# Side-chain swaps in a nanobody against 3-isopropylmalate dehydratase

The starting design is a 114-residue nanobody that sits against the small subunit of bacterial 3-isopropylmalate dehydratase, using its three CDR loops and part of its framework.

Target sequence: MKELNPLHPVRGRAWVFGDDVNTDVIHPPSFFSLDREVVKRGLFHEFNPELQPAIVPGDMIIGGRNFGCGSSRETSIQSLLLNRIAAIVAVDFARIFYRSATNNALPCVSFADPADRHRIKAGQRIELDFDTWTLHTDADDHIALEPPGAFVQRIWRAGGLLEILDKREKIGSG

Starting nanobody: QVQLQESGGGLVQAGGSLRLSCAASGSISRFIRAGWYRQAPGKQREFVAISTETGSFYAGSVKGRFTISRDNAKNTVYLQMNSLEPEDTAVYYCNVDTEEGEYWGQGTQVTVSA

Predicted starting complex, target first:
């Protein structure tokens, strides 16, 4: 499977949720494990156990308000990354979730117009363009997204917060 | 070039069954994900079912009535449609994702009479 770069356009299918998708919905405590395969299989398990087996790397999550609310949970971000979710697009995000996702280079992008969340249907093929900040659907919709601030974009381009903090790697030839 | 060919469509009375097939030809990598979509006259194309190596997922309107399956050795995906209703009338399209890209079939008509 092709490795996804969060700053190149990403393509996948949409998995659509409503408001207040909390960290237990994303990853239930019963799937906490040192075994990464167990953590991976737990994605959305209590919500719908058929969902994780149908996800393919590059797929995206569409959410409403307050995505990632509830208790802070490392495995919710870890499980999303292990399943190779390319991005989450929602109306807005809980601040701790947003920070944790950003620090791990999982893009979380808001709709410029909250009502546009309803223009995306489950299973629809979508493409997120990080240069134009648009979401394109296979029904030829072009949906505007809210560009994040420059520092967040730098973290995403670097592959995470730790990559920015290592100034030697940033300066070196690679 | 890869071509997808659907077959198995036709006219059926409500309550009946049909089995759709979608066979890939040409030089194609294995299916990462295969699926079925449908489009009724005047409506947008809508998701019906998808299958991966690890599972299947269905639109709510067809869950329990339709079953997607695949034969990887033959690069073929199937849709078993039971308990058909007039609302299932549509052109059904096969779609596959591979390492090389996404491919669509040309569609097969399913018509369910009352």
């Amino acid at each position: 499977m092709k490795e996804l770069n969060p700053l190149h356009p990403v393509r996948g299918r949409a998995w659509v949720f409503g408001d207040d998708v909390n960290t237990d919905v994303i990853h239930p405590p019963s799937f906490f494990s040192l075994d990464r395969e167990v953590v991976k299989r737990g994605l959305f398990h209590e919500f719908n156990p058929e969902l994780q087996p149908a996800i393919v790397p590059g797929d995206m999550i569409i959410g409403g308000r307050n995505f990632g609310c509830g208790s802070s949970r490392e495995t919710s971000i870890q499980s999303l990354l292990l399943n190779r979710i390319a991005a989450i697009v929602a109306v807005d995000f809980a601040r701790i979730f947003y920070r944790s996702a950003t620090n791990n280079a999982l893009p979380c992008v808001s709709f410029a117009d909250p009502a546009d969340r309803h223009r995306i249907k489950a299973g629809q093929r979508i493409e997120l363009d990080f240069d134009t900040w648009t979401l394109h659907t296979d029904a030829d919709d072009h949906i505007a997204l809210e560009p994040p601030g420059a520092f967040v974009q730098r973290i995403w381009r670097a592959g995470g917060l730790l990559e920015i903090l290592d100034k030697r790697e940033k300066i070196g030839s690679g | 070039q890869v071509q997808l060919q659907e077959s198995g469509g036709g006219l059926v009375q409500a309550g009946g069954s049909l089995r759709l097939s979608c066979a890939a030809s040409g030089s194609i990598s294995r299916f990462i994900r295969a699926g079925w979509y449908r489009q009724a006259p005047g409506k947008q194309r809508e998701f019906v079912a998808i299958s991966t190596e690890t599972g299947s997922f269905y639109a709510g309107s067809v869950k329990g009535r339709f079953t997607i399956s695949r034969d990887n050795a033959k690069n073929t995906v199937y849709l078993q449609m039971n308990s058909l209703e007039p609302e299932d009338t549509a052109v059904y399209y096969c779609n596959v994702d591979t390492e090389e890209g996404e491919y669509w079939g040309q569609g097969t008509q399913v018509t369910v009479s009352a």

Residues are numbered sequentially along each chain, not by an antibody scheme. The nanobody's CDR3 brings Asp97 and Glu102 up to the target's Arg13 and Arg125. CDR2 covers the target's Trp15 and a short helix running from Glu50 to Ala54, while CDR1 rests on the target's Val56.

Every structure and binding effect here is computed by a structure prediction model, not measured.

## N95Y

With N95Y in CDR3, predicted affinity falls sharply. Asn95 hydrogen-bonds to the target's Arg13, whereas the tyrosine mutant cannot be placed reliably on the target. A bulky, rigid ring may not fit beside that arginine. Asn95 stays.

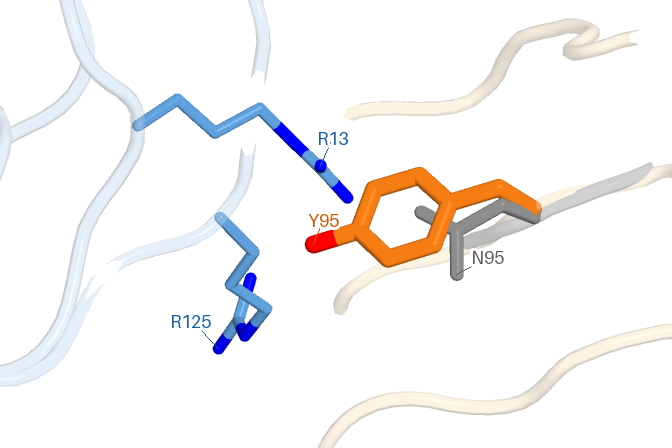
N95Y laid onto the earlier pose, with the old side chain in gray, the new one in orange and the target's Arg13 and Arg125 in blue. Here and below, any dashes link polar atoms that lie close in one sampled model; a bond that most other predictions lack is treated as absent in the text.

## T54L

The CDR2 swap T54L makes predicted binding much weaker. Thr54 rests on the target's Pro53 and hydrogen-bonds to its backbone; with leucine, no convincing complex forms. This spot beside polar backbone atoms may be a poor home for a purely hydrophobic side chain, and the swap is dropped.

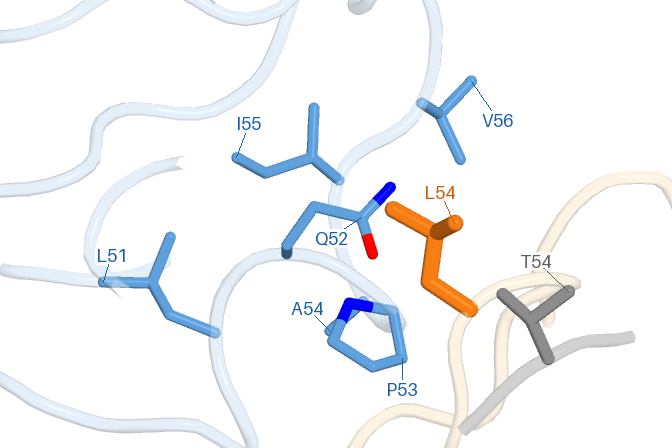
T54L overlaid on the earlier pose, with target residues Leu51 through Val56.

## S56W

The modelled interaction gets weaker with S56W, also in CDR2. Serine and tryptophan both only graze the target's Glu50. In the mutant, the nanobody's Arg33 comes close to the target's Arg125, which might add repulsion, but the contacts offer no firm explanation. Ser56 remains.

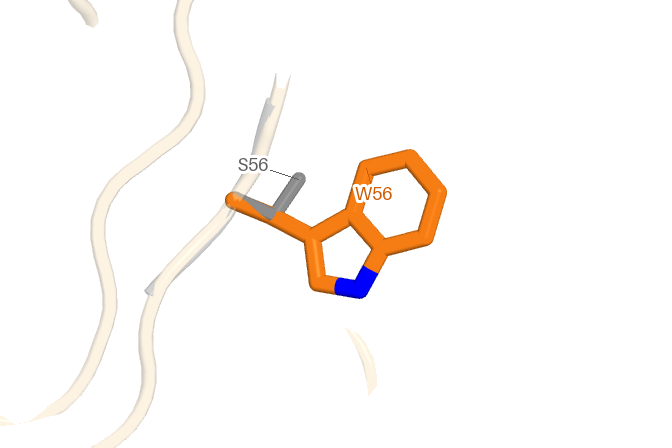
S56W, with no target residue near enough to be drawn.

## G55Y

G55Y brings a large fall in predicted affinity and is discarded. Gly55, in CDR2, brushes the target's Pro53, and the mutant has no dependable pose. Glycine allows backbone shapes that other residues resist, so the loop may need that freedom, or may simply lack room for a ring.

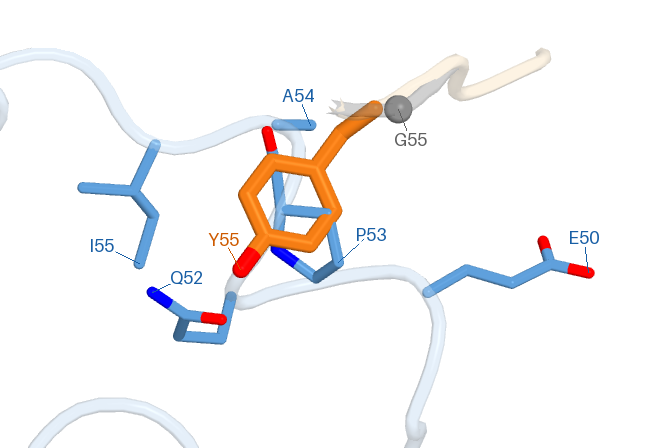
G55Y laid onto the earlier pose, near the target's Glu50 and Gln52 through Ile55.

## D97S

Predicted binding is far weaker with D97S. Asp97 in CDR3 forms salt bridges with the target's Arg13 and Arg125, and with serine the nanobody's placement becomes uncertain. A short, neutral side chain presumably cannot replace a negative charge facing this basic patch. The starting design is still the best so far.

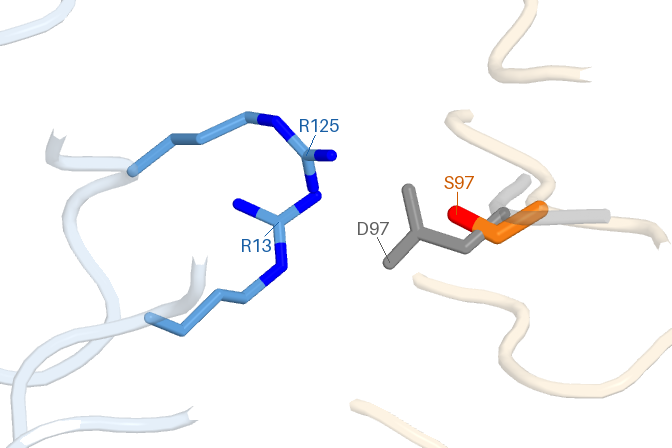
D97S overlaid on the earlier pose, facing the target's Arg13 and Arg125.

## Y58H

With Y58H, predicted affinity rises. Tyr58 in CDR2 has no consistent contact with the target, while histidine lightly touches the target's Glu50. Meanwhile, the nanobody's Lys63 loses its salt bridge to that glutamate. The smaller ring may sit more comfortably here, though these contacts do not clearly account for the gain. This mutant becomes the best design so far.

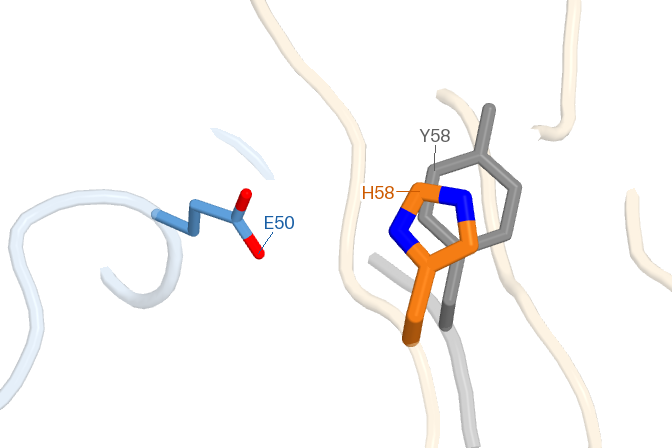
Y58H beside the target's Glu50.

## R33Y

R33Y, in CDR1, leaves the modelled interaction much weaker. Arg33 lies close to the target's Arg13, a pairing of like charges that looks unfavorable. Yet it also packs against that arginine and the target's Val56, hydrogen-bonds to the backbone of Ala54 and forms a salt bridge with Asp59. The tyrosine mutant finds no reliable pose, which suggests that those interactions outweigh the repulsion. Arg33 is kept.

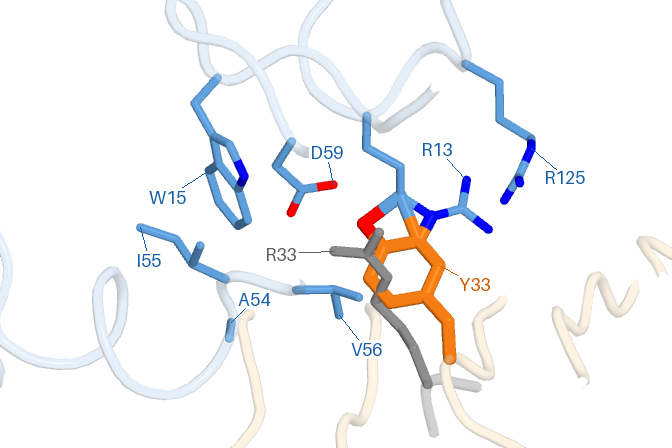
R33Y among target residues including Arg13, Ala54, Val56 and Asp59.

## E102S

Predicted affinity falls steeply with E102S. Glu102 in CDR3 pairs with the target's Arg13 and Arg125 and lies against the latter; the serine mutant yields no trustworthy complex. As at position 97, removing an acid opposite the arginines is the likely cause, and the glutamate stays.

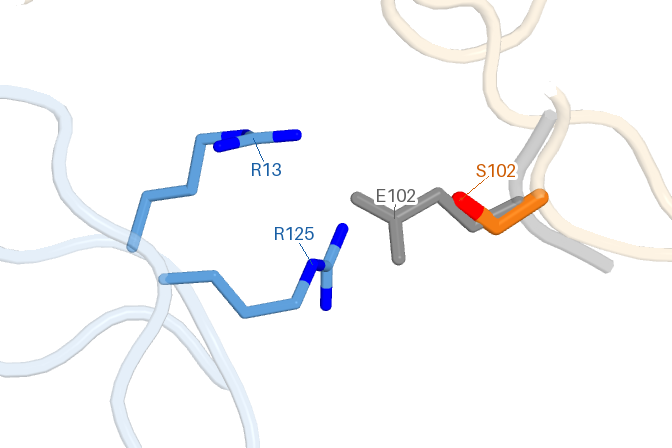
E102S laid onto the earlier pose, with the target's Arg13 and Arg125.

## R33M/T52L

The double swap R33M/T52L makes predicted binding far weaker. Methionine cannot reproduce Arg33's salt bridge to the target's Asp59, and leucine lacks the hydroxyl of Thr52, a CDR2 residue that hydrogen-bonds to the backbone of the target's Pro53. The mutant's pose is too uncertain to read, and neither swap can be blamed individually. Both are dropped.

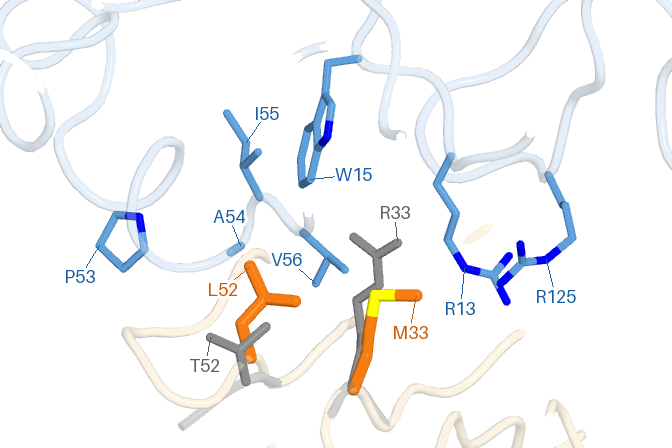
R33M/T52L overlaid on the earlier pose, with target residues including Arg13, Pro53, Ala54 and Val56.

## F57L

With F57L, the modelled interaction gets much stronger. Phe57 in CDR2 lies against the target's Trp15, Asn48, Glu50, Leu51 and Ala54. Leucine keeps all of these except Asn48, and the nanobody's framework residue Phe47 now reaches Trp15 as well.

One plausible reading is that a smaller hydrophobic side chain still covers the patch while letting its neighbors settle around the tryptophan. F57L joins Y58H in the best design so far.

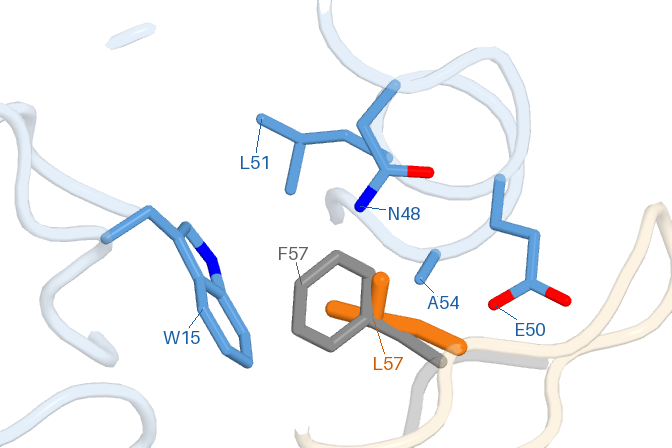
F57L with the target's Trp15, Asn48, Glu50, Leu51 and Ala54.

## N95M

N95M leaves predicted affinity essentially unchanged. Asparagine's hydrogen bond to the target's Arg13 gives way to methionine packing against the same residue. The bond therefore seems replaceable, which points to size or rigidity as tyrosine's problem at this position. Asn95 is retained.

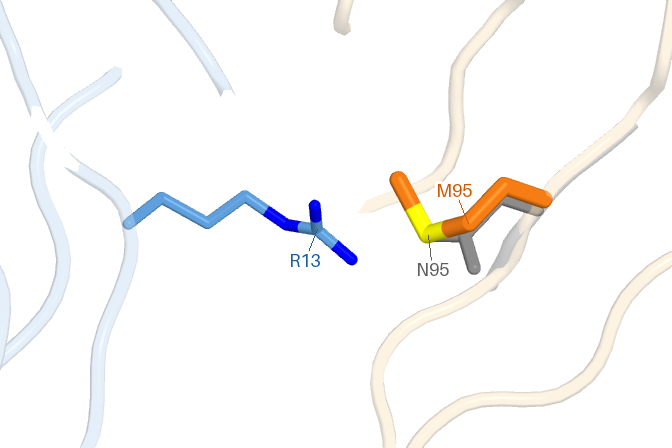
N95M next to the target's Arg13.

## T52S

Predicted binding is about the same with T52S. Serine preserves the hydrogen bond to the backbone of the target's Pro53 but gives up threonine's packing against Ala54. Elsewhere, the nanobody's Glu102 loses its salt bridge to the target's Arg125. The hydroxyl appears to be enough at position 52, but with nothing gained, threonine stays.

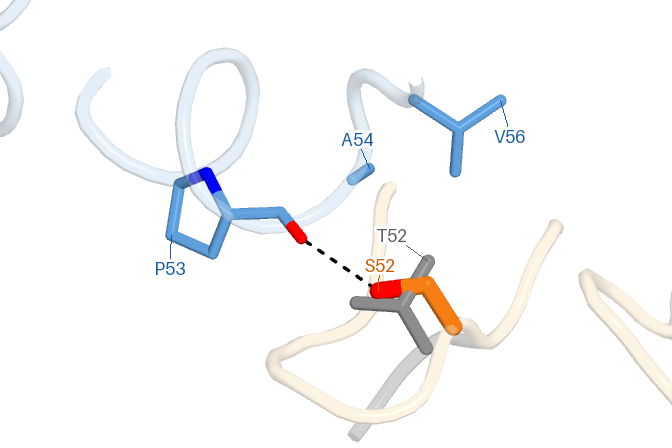
T52S with the target's Pro53, Ala54 and Val56.

## T54R/D97E

Predicted affinity rises with T54R/D97E. Like threonine, Arg54 rests on the target's Pro53 and hydrogen-bonds to its backbone, and it also reaches the backbone of Ile55. Glu97 maintains aspartate's salt bridges to the target's Arg13 and Arg125 with a longer side chain.

Extra reach could help at either site, but the swaps arrive together, so neither earns the credit alone. Both enter the best design so far.

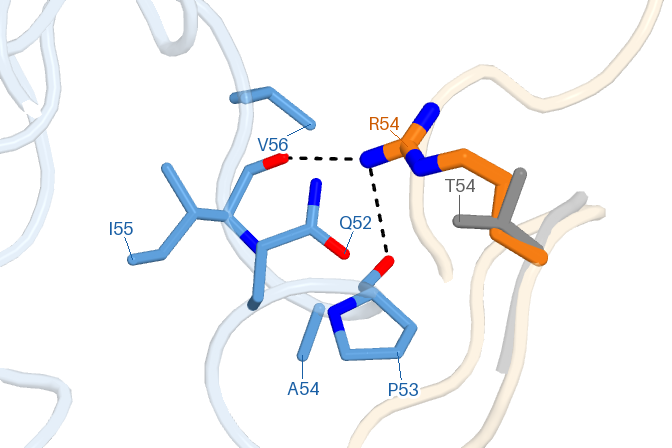
T54R beside target residues Gln52 through Val56.

## R33Y/L57K

The modelled interaction gets far weaker with R33Y/L57K, and no credible pose emerges. Tyrosine removes the charge that pairs with the target's Asp59, while lysine puts a charge where Leu57 meets the target's Trp15 and Leu51. Since R33Y is already very damaging alone, this mutant says little about lysine. Neither swap is carried forward.

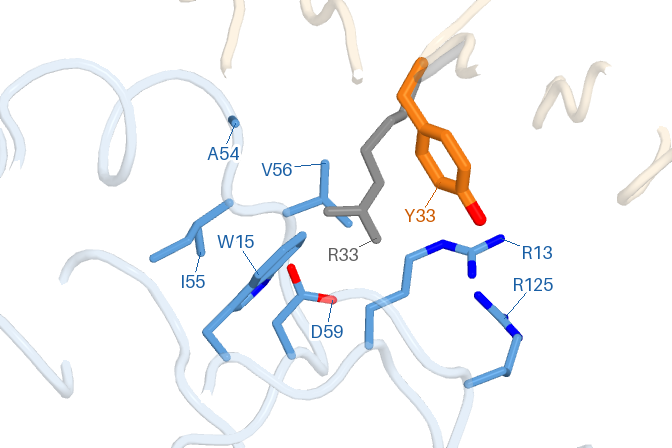
R33Y laid onto the earlier pose, with target residues including Arg13, Val56, Asp59 and Arg125.

## R54N

With R54N, predicted affinity holds roughly steady. Asparagine still lies against the target's Pro53 but lacks arginine's hydrogen bonds to the backbone of Pro53 and Ile55. Those bonds thus seem dispensable in this design, and polarity may be what separates the tolerated residues from leucine. Arg54 stays.

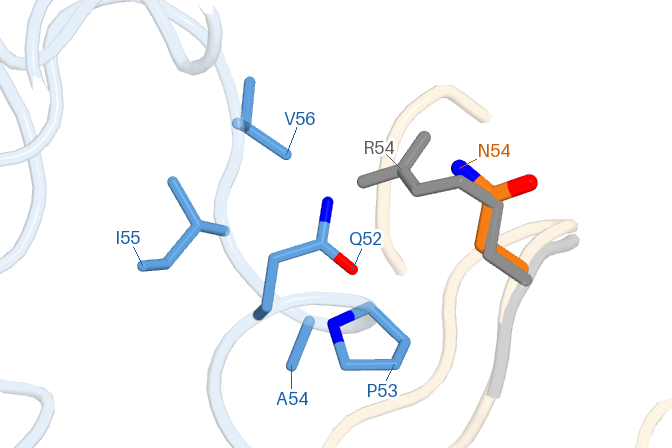
R54N beside target residues Gln52 through Val56.

## The final design

The best design overall carries T54R/F57L/Y58H/D97E. Its interface is modelled with confidence, and its predicted binding is much stronger than the starting design's. In this complex, the backbone of His58 hydrogen-bonds to the target's Glu50.

Final nanobody: QVQLQESGGGLVQAGGSLRLSCAASGSISRFIRAGWYRQAPGKQREFVAISTERGSLHAGSVKGRFTISRDNAKNTVYLQMNSLEPEDTAVYYCNVETEEGEYWGQGTQVTVSA

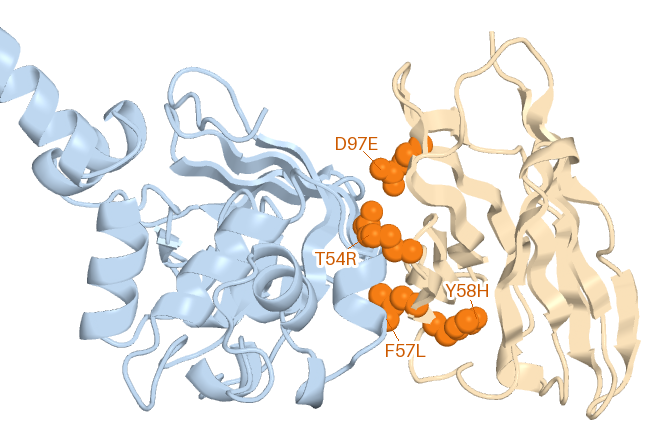
The whole final complex, with the target in pale blue, the nanobody in pale orange and the side chains that differ from the start as orange spheres.

## What this target wants from a binder

The predictions favor acids at nanobody positions 97 and 102, opposite the target's Arg13 and Arg125; either aspartate or glutamate serves at 97. They also favor arginine at 33, which reaches the target's Asp59 despite the positive charges nearby.

Around the target's Trp15 and short helix, they favor hydrophobic packing, with leucine preferred to phenylalanine at nanobody position 57, and histidine preferred to tyrosine next door at 58. The nanobody's Ile32, Tyr37, Phe47 and Ile50 also line the interface, though no swap tests them. Beside the target's Pro53, a small hydroxyl side chain suits position 52 and a polar one suits 54, while position 95, against the target's Arg13, accepts asparagine or methionine.

The predictions argue against large aromatic rings at nanobody positions 33, 55, 56 and 95, against leucine at 54, and against trading the acid at 97 or 102 for a neutral residue such as serine.